# Mutating a minibinder against a sulfur carrier protein

A surface that mixes hydrocarbon with charge poses a chemical problem: a binder has to cover the greasy side chains without cutting the polar groups off from water or from a partner. The target here, the molybdopterin synthase sulfur carrier subunit from Actinomycetes, offered such a surface, with phenylalanine, leucine and proline lying alongside arginine, aspartate and threonine.

Target sequence: MVEIHYFAAARAAAGVSHEQIAAPATLGELLDTVAAEHSGTTEAGMNLGEVLDRCTFLVDGKNAERAATLTGATRVDVLPPFAGG

Starting design, a helical minibinder of 75 residues: HDLWKEMNLAPEVSRDRYEIFRLLFLAFLRENAGSGMTAEQFVREFVRRFAEKYGVSPRRVRLLYRIGRRIAAAQ

Predicted starting complex, target first:
Amino acid sequence: MVEIHYFAAARAAAGVSHEQIAAPATLGELLDTVAAEHSGTTEAGMNLGEVLDRCTFLVDGKNAERAATLTGATRVDVLPPFAGG
Amino acid sequence: HDLWKEMNLAPEVSRDRYEIFRLLFLAFLRENAGSGMTAEQFVREFVRRFAEKYGVSPRRVRLLYRIGRRIAAAQ
Repeated sequence: MVEIHYFAAARAAAGVSHEQIAAPATLGELLDTVAAEHSGTTEAGMNLGEVLDRCTFLVDGKNAERAATLTGATRVDVLPPFAGG
Repeated sequence: HDLWKEMNLAPEVSRDRYEIFRLLFLAFLRENAGSGMTAEQFVREFVRRFAEKYGVSPRRVRLLYRIGRRIAAAQ
């Protein structure tokens, strides 16, 4: 099991702040699974899959790409971009 | 769609922005642990990567770096 945490726009689209989910082989598979399982949207009308395309991901606190394996992983963080000036 | 604008409209956005930054900053430290970089090299590399990735001004990123150092010291 892995705990996935959603922040900002990802939290809005997922409708929850975090959840436990069976860990598939890769991060990309996890993201595809959660994008299919959630039907919420942001105020701008973006679904979770659209939000995830713009996010940074951490697996156990380390930057990871979609190809990363989830063997032994306990936590995934979904971090949308934040603005600055 | 503009995720930046959405992040600023929700009541909890400043807490989430803080947590996003905290997690990214700690990930940067872990990635560069044992790298041999001086403090100045860490600052330059962090500012370069973060500003490029998120389209944030270098001045703003330098401010966030100082906040991140205080967060790390409190660990």

All the structures and outcomes described here were computed, and none was checked in the laboratory.

In the starting model, the binder's second helix lay across the target's Phe7, Leu58 and Leu79, and its Asp16 formed a salt bridge with target Arg11. Side chains from the second, third and fourth helices gathered around target Phe82. Each mutant was made from the best design so far, called the incumbent, and compared with it.

## 1. L24Q

Binder Leu24, in the second helix, rested against target Leu79. Replacing it with glutamine left predicted binding about the same, and the starting design remained the incumbent. Gln24 still met Leu79, suggesting that its methylene groups could stand in for the leucine.

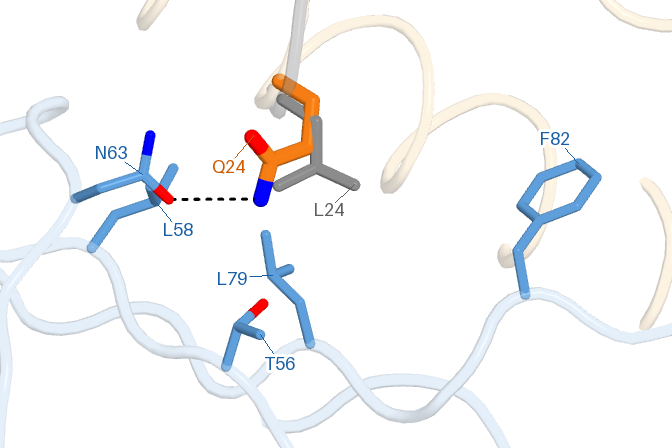
L24Q, with the old side chain in gray, the new one in orange and target residues, including Thr56, Leu58 and Leu79, in blue. These views use one predicted model apiece and draw its polar contacts as dashes; only those that persist from model to model count as bonds in the text.

## 2. F21M

Phe21, in the same binder helix, only grazed target Phe82. Methionine was predicted to be harmless but no help, and was not kept. It made fuller contact with Phe82, while binder Arg30 stopped leaning on target Gly61, so a gain and a loss may have cancelled.

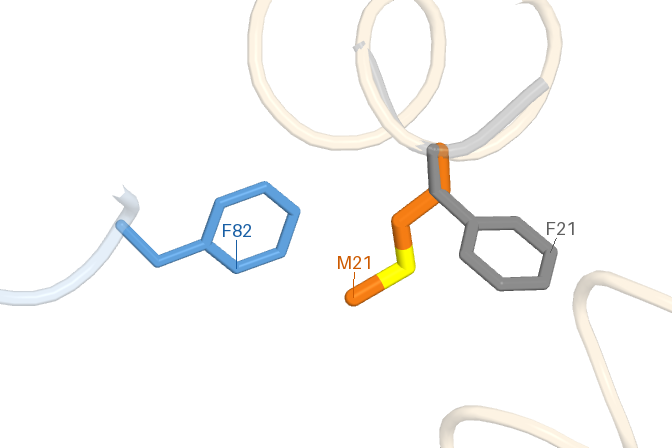
F21M beside target Phe82.

## 3. L3F+K53R

Binder Leu3, in the first helix, had no lasting contact with the target, and Lys53, in the third, brushed target Thr56. The pair of mutations was computed to be neutral, leaving the incumbent in place. Phe3 just reached target Phe82 and Arg53 hydrogen-bonded to Thr56. An exposed hydrogen bond often earns little because it replaces one to water.

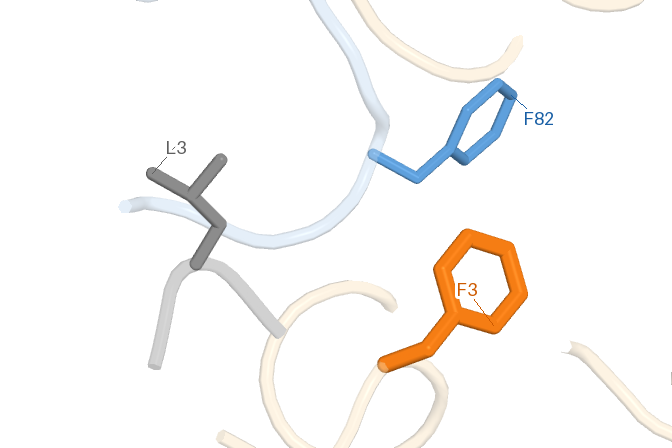
L3F near target Phe82, with the old binder laid onto the new pose.

## 4. E31D

Glu31, in the binder's second helix, made glancing contact with target Asn63. Shortening it to aspartate made no appreciable difference to predicted binding, and the mutation was dropped. Asp31 formed a hydrogen bond to Asn63, again perhaps merely displacing water.

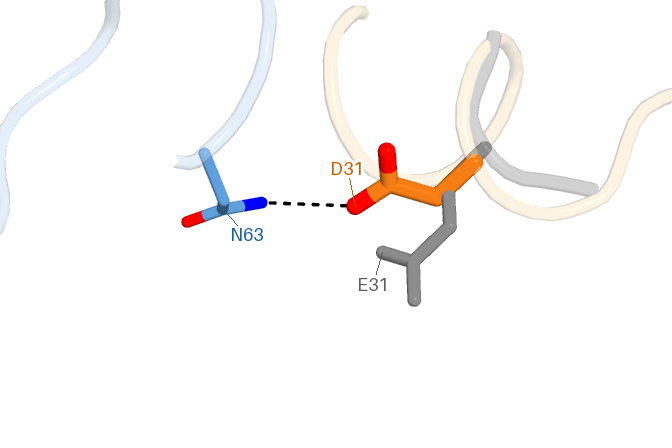
E31D beside target Asn63.

## 5. E6V+L64H

Binder Glu6, in the first helix, had no regular partner, whereas Leu64, in the fourth, lay against target Phe82. Together the mutations were predicted to be harmless, without displacing the incumbent. Val6 remained unengaged and His64 kept the Phe82 contact, although binder Ile20 lost its own. This edge of the interface apparently tolerated a more polar residue.

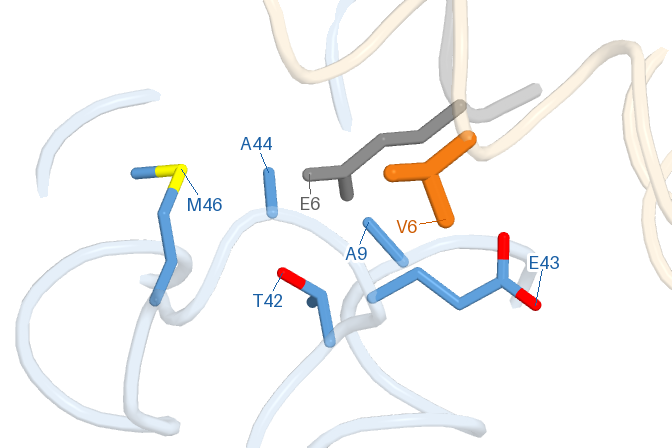
E6V with target Ala9, Thr42, Glu43, Ala44 and Met46.

## 6. E6M

The binder's unengaged Glu6 was next changed alone, to methionine. Predicted binding held level and the incumbent stayed. Met6 skimmed the target's last residue, Gly85, a contact probably too slight to matter.

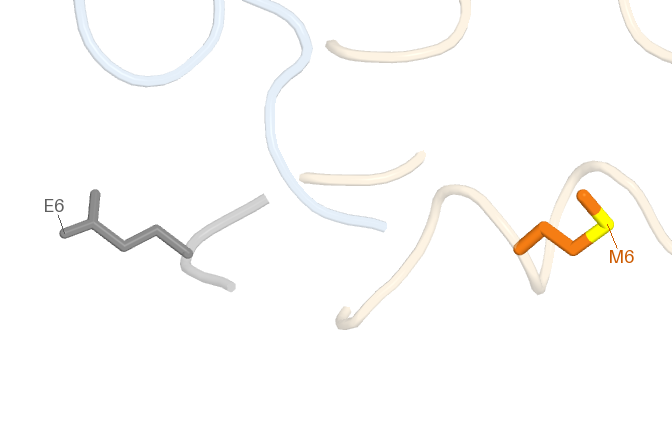
E6M, with the old binder laid onto the new pose and no target residue near enough to draw.

## 7. H1V

His1, at the binder's amino terminus, made no persistent contact with the target. Valine was computed to be neither favorable nor unfavorable and was not retained. It found no partner either, which likely explained the indifference.

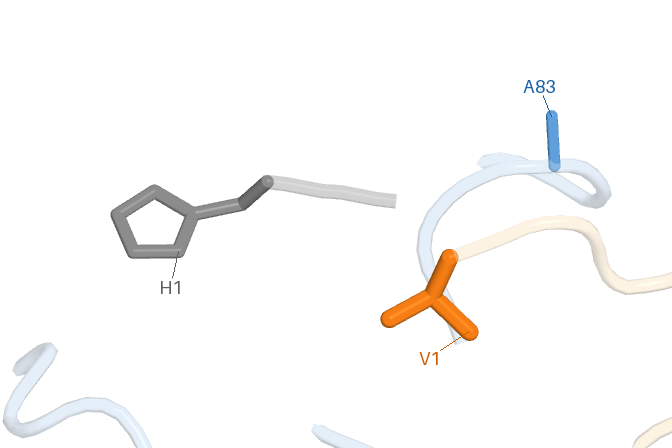
H1V and target Ala83, with the old binder superimposed on the new pose.

## 8. E31L

Binder Glu31, at the fringe of target Asn63, now became leucine. Predicted binding was weaker, so glutamate stayed. Leu31 had no stable contact with the target. Since aspartate had been tolerated, the position seemed to prefer a polar, perhaps specifically acidic, side chain.

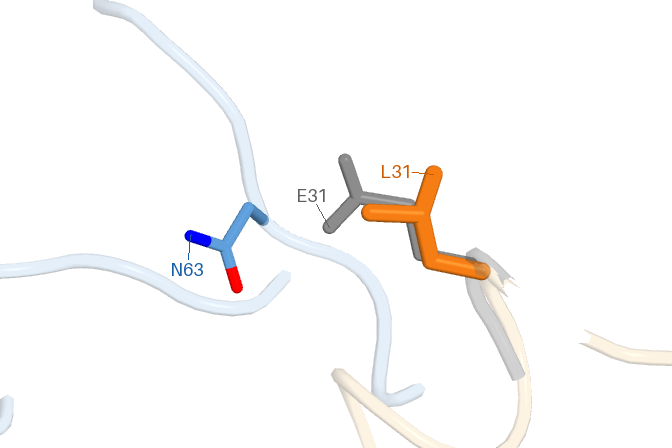
E31L beside target Asn63.

## 9. I20L+F50D

Binder Ile20, in the second helix, touched target Phe7, Leu79 and Phe82, and Phe50, in the third, also pressed against Phe82. The double mutation was predicted to be severely harmful and was discarded. The binder could no longer be placed reliably, so no new contacts could be read. Putting a carboxylate into a hydrophobic cluster was a plausible cause, but neither mutation was tried alone.

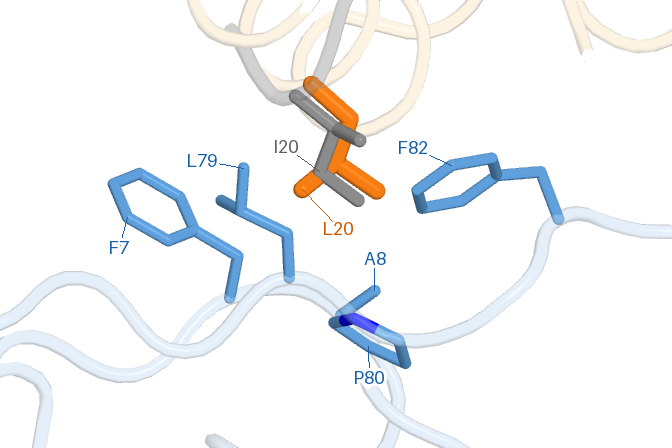
I20L with target Phe7, Ala8, Leu79, Pro80 and Phe82.

## 10. I20F+F21I

This mutant enlarged binder Ile20, set among target Phe7, Leu79 and Phe82, and shrank its neighbor Phe21, which lightly touched Phe82. The combination was computed to be unfavorable, and the incumbent stood.

Phe20 kept Leu79 and Phe82 but not Phe7, and Ile21 fell out of regular contact. The binder shifted, so that its Asp16, Leu23 and Leu64 no longer rested on target Ala8, Leu79 and Phe82, respectively. The ring at position 20 may have been too bulky, though F21I could have contributed.

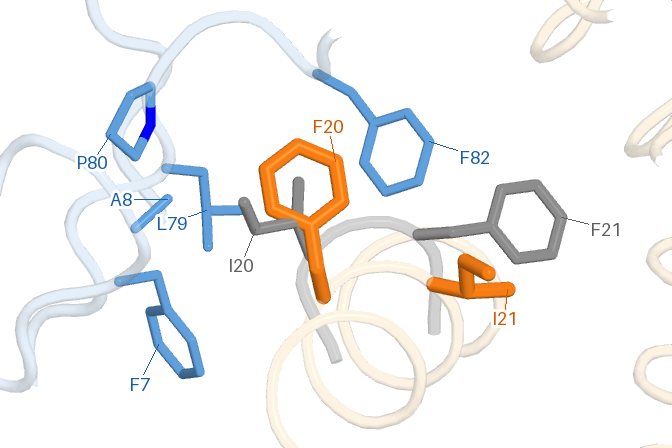
I20F+F21I with target residues including Phe7, Leu79 and Phe82.

## 11. R60D

Arg60, early in the binder's fourth helix, grazed target Gly85. With its charge reversed, predicted binding was far stronger, and this mutant became the incumbent.

Asp60 only brushed target Gly84, while binder Arg30 and Leu64 lost their packing against target Gly61 and Phe82, respectively. These contacts did not explain the gain. One possibility was an effect within the binder, since aspartate often stabilizes the start of a helix, and this helix was rich in mutually repelling arginines.

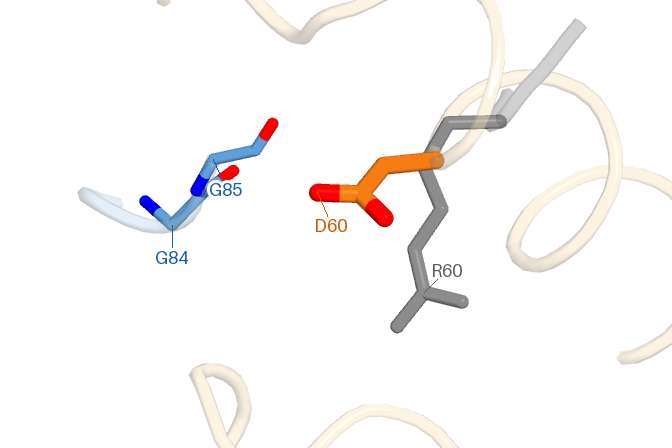
R60D near target Gly84 and Gly85, with the old binder laid onto the new pose.

## 12. I20V

In the new incumbent, binder Ile20 sat against target Phe7 and Leu79. Trimming it to valine weakened predicted binding, so isoleucine was retained. Val20 touched the same residues, but with one carbon fewer it probably filled the space less snugly.

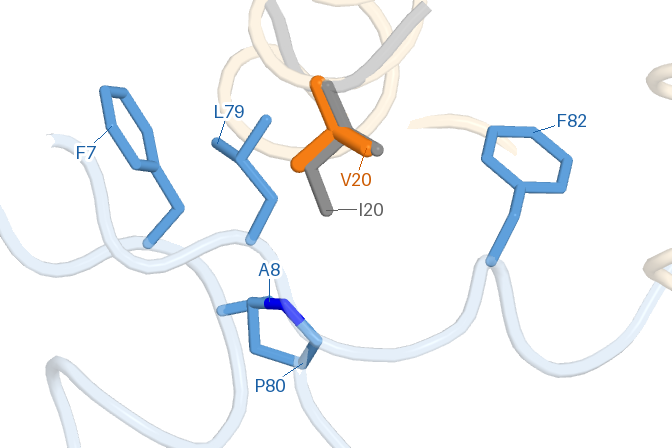
I20V among target Phe7, Ala8, Leu79, Pro80 and Phe82.

## 13. L23K

Leu23, in the binder's second helix, covered target Phe7, Asp77 and Leu79. Lysine there was computed to be highly unfavorable and was rejected. Lys23 preserved those contacts and added a salt bridge to Asp77, but it also came close to the positive charge of target Arg75. That repulsion, with the cost of stripping water from a charge beside hydrophobic groups, likely outweighed the new ion pair.

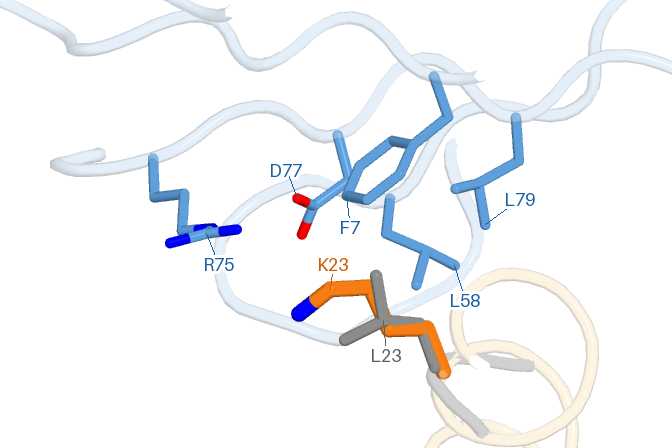
L23K with target Phe7, Leu58, Arg75, Asp77 and Leu79.

## 14. D60M

Binder Asp60, in light contact with target Gly84, was exchanged for methionine. Predicted binding became much weaker, and aspartate stayed. Met60 had no consistent partner. Binder Phe21 and Leu64 settled onto target Phe82, while Asp16 lost its contact with target Phe7 and Tyr54 its contact with target Pro81. The result suggested that R60D had supplied something useful beyond the removal of arginine.

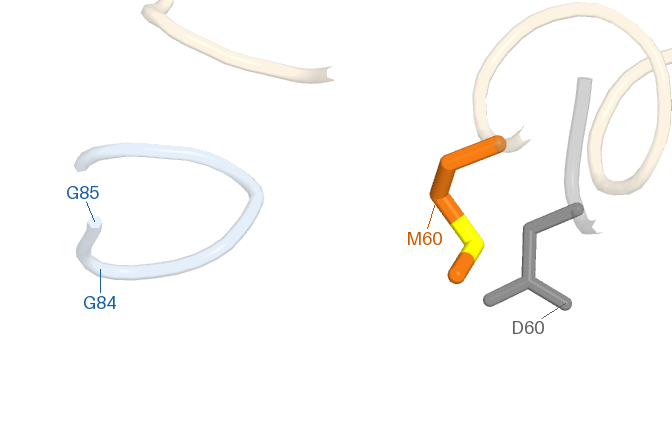
D60M near target Gly84 and Gly85.

## 15. F50M+D60T

Binder Phe50 leaned on target Phe82, and Asp60 lay at the edge of target Gly84. Changing both was predicted to be very harmful, so neither mutation was kept. Met50 still met Phe82 and Thr60 just reached it, while a hydrogen bond from binder Glu31 to target Asn63 disappeared. The loss fitted a preference for aspartate at position 60, although removing the aromatic ring at 50 may also have mattered.

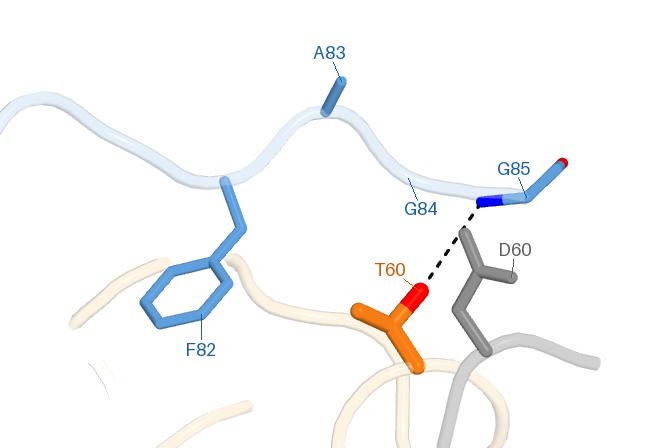
D60T with target Phe82 through Gly85, the old binder overlaid on the new pose.

## 16. R17Q

Arg17, in the binder's second helix, lay along target Phe82 and hydrogen-bonded to the backbone of Ala83. Glutamine was predicted to be helpful, and joined Asp60 in a new incumbent. Gln17 kept the Phe82 contact without the hydrogen bond, so the contacts offered no clear reason. A shorter, uncharged side chain may have been less costly to hold against the ring.

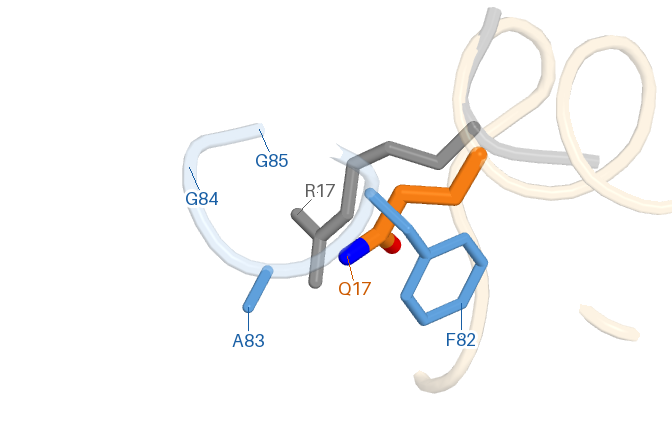
R17Q with target Phe82, Ala83, Gly84 and Gly85.

## 17. E12L+L24Q

Binder Glu12, in the loop before the second helix, did not regularly touch the target, while Leu24 by now contacted target Thr56 and Leu79. The pair was computed to be favorable, and both mutations passed into the incumbent.

Leu12 remained unengaged, Gln24 kept the leucine's partners, and binder Tyr54 gained a hydrogen bond to Thr56. Glutamine might have suited that partly polar spot. However, L24Q alone had been neutral in the starting design and E12L was never tried alone, so neither could be given the credit.

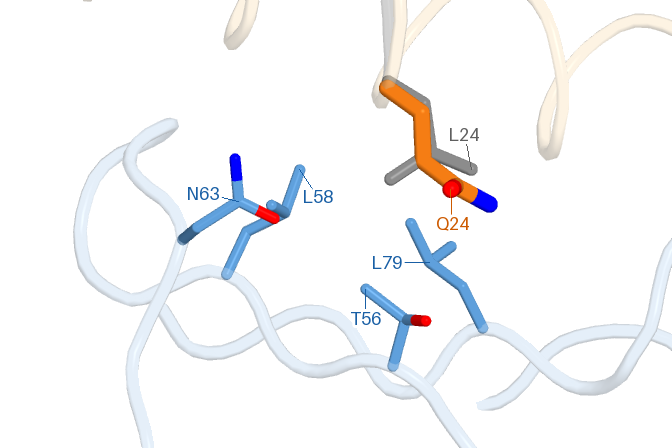
L24Q with target Thr56, Leu58, Asn63 and Leu79.

## 18. L64F

In this incumbent, Leu64 of the binder's fourth helix again touched target Phe82. Phenylalanine gave weaker predicted binding and was not adopted. Phe64 maintained the contact, but binder Ile20 came away from target Leu79, Pro80 and Phe82. The larger ring may have wedged the cluster open, where the smaller histidine had been tolerated in an earlier double mutant.

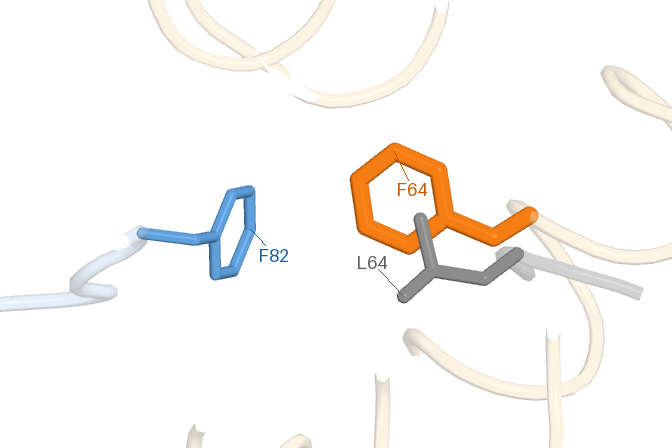
L64F beside target Phe82.

## The resulting design and what the target wanted

The best design carried E12L+R17Q+L24Q+R60D. Its predicted binding was far stronger than that of the starting design, and its interface was modelled with confidence.

Final sequence: HDLWKEMNLAPLVSRDQYEIFRLQFLAFLRENAGSGMTAEQFVREFVRRFAEKYGVSPRDVRLLYRIGRRIAAAQ

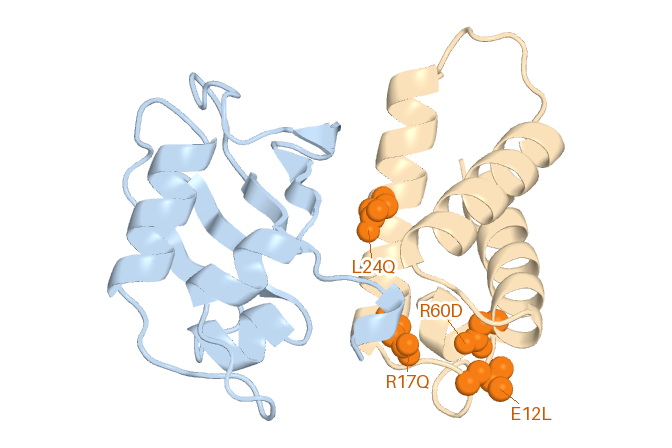
The whole final complex, with the target in pale blue, the binder in pale orange and the side chains that differ from the start as orange spheres.

The predictions favored a closely fitted hydrophobic center. Binder Ile20 met target Leu79, Pro80 and Phe82, Leu23 covered target Phe7 and Leu79, and Ala27 sat on target Leu58. The binder's Gln17, Phe50, Tyr54, Val56 and Leu64 also surrounded Phe82. Isoleucine was preferred to valine at position 20, leucine to phenylalanine at 64, and glutamine to arginine at 17, while position 24 accepted leucine or glutamine.

Around that center, the favored design was polar. Binder Asp16 paired with target Arg11 and the backbone of Ala8, Arg30 bonded to the backbone of target Gly61, and Lys53 and Tyr54 bonded to target Thr56, although the worth of these bonds was not isolated. Position 31 did better with an acid than with leucine. The largest gain from a single mutation came with aspartate at 60, despite its scant contact with the target.

The predictions argued against lysine at 23, even with a salt bridge on offer, against replacing Asp60, and against resizing the well-fitted side chains at 20 and 64. Less certainly, since the evidence came from a double mutant, they also disfavored a charge at position 50, beside the target's Phe82.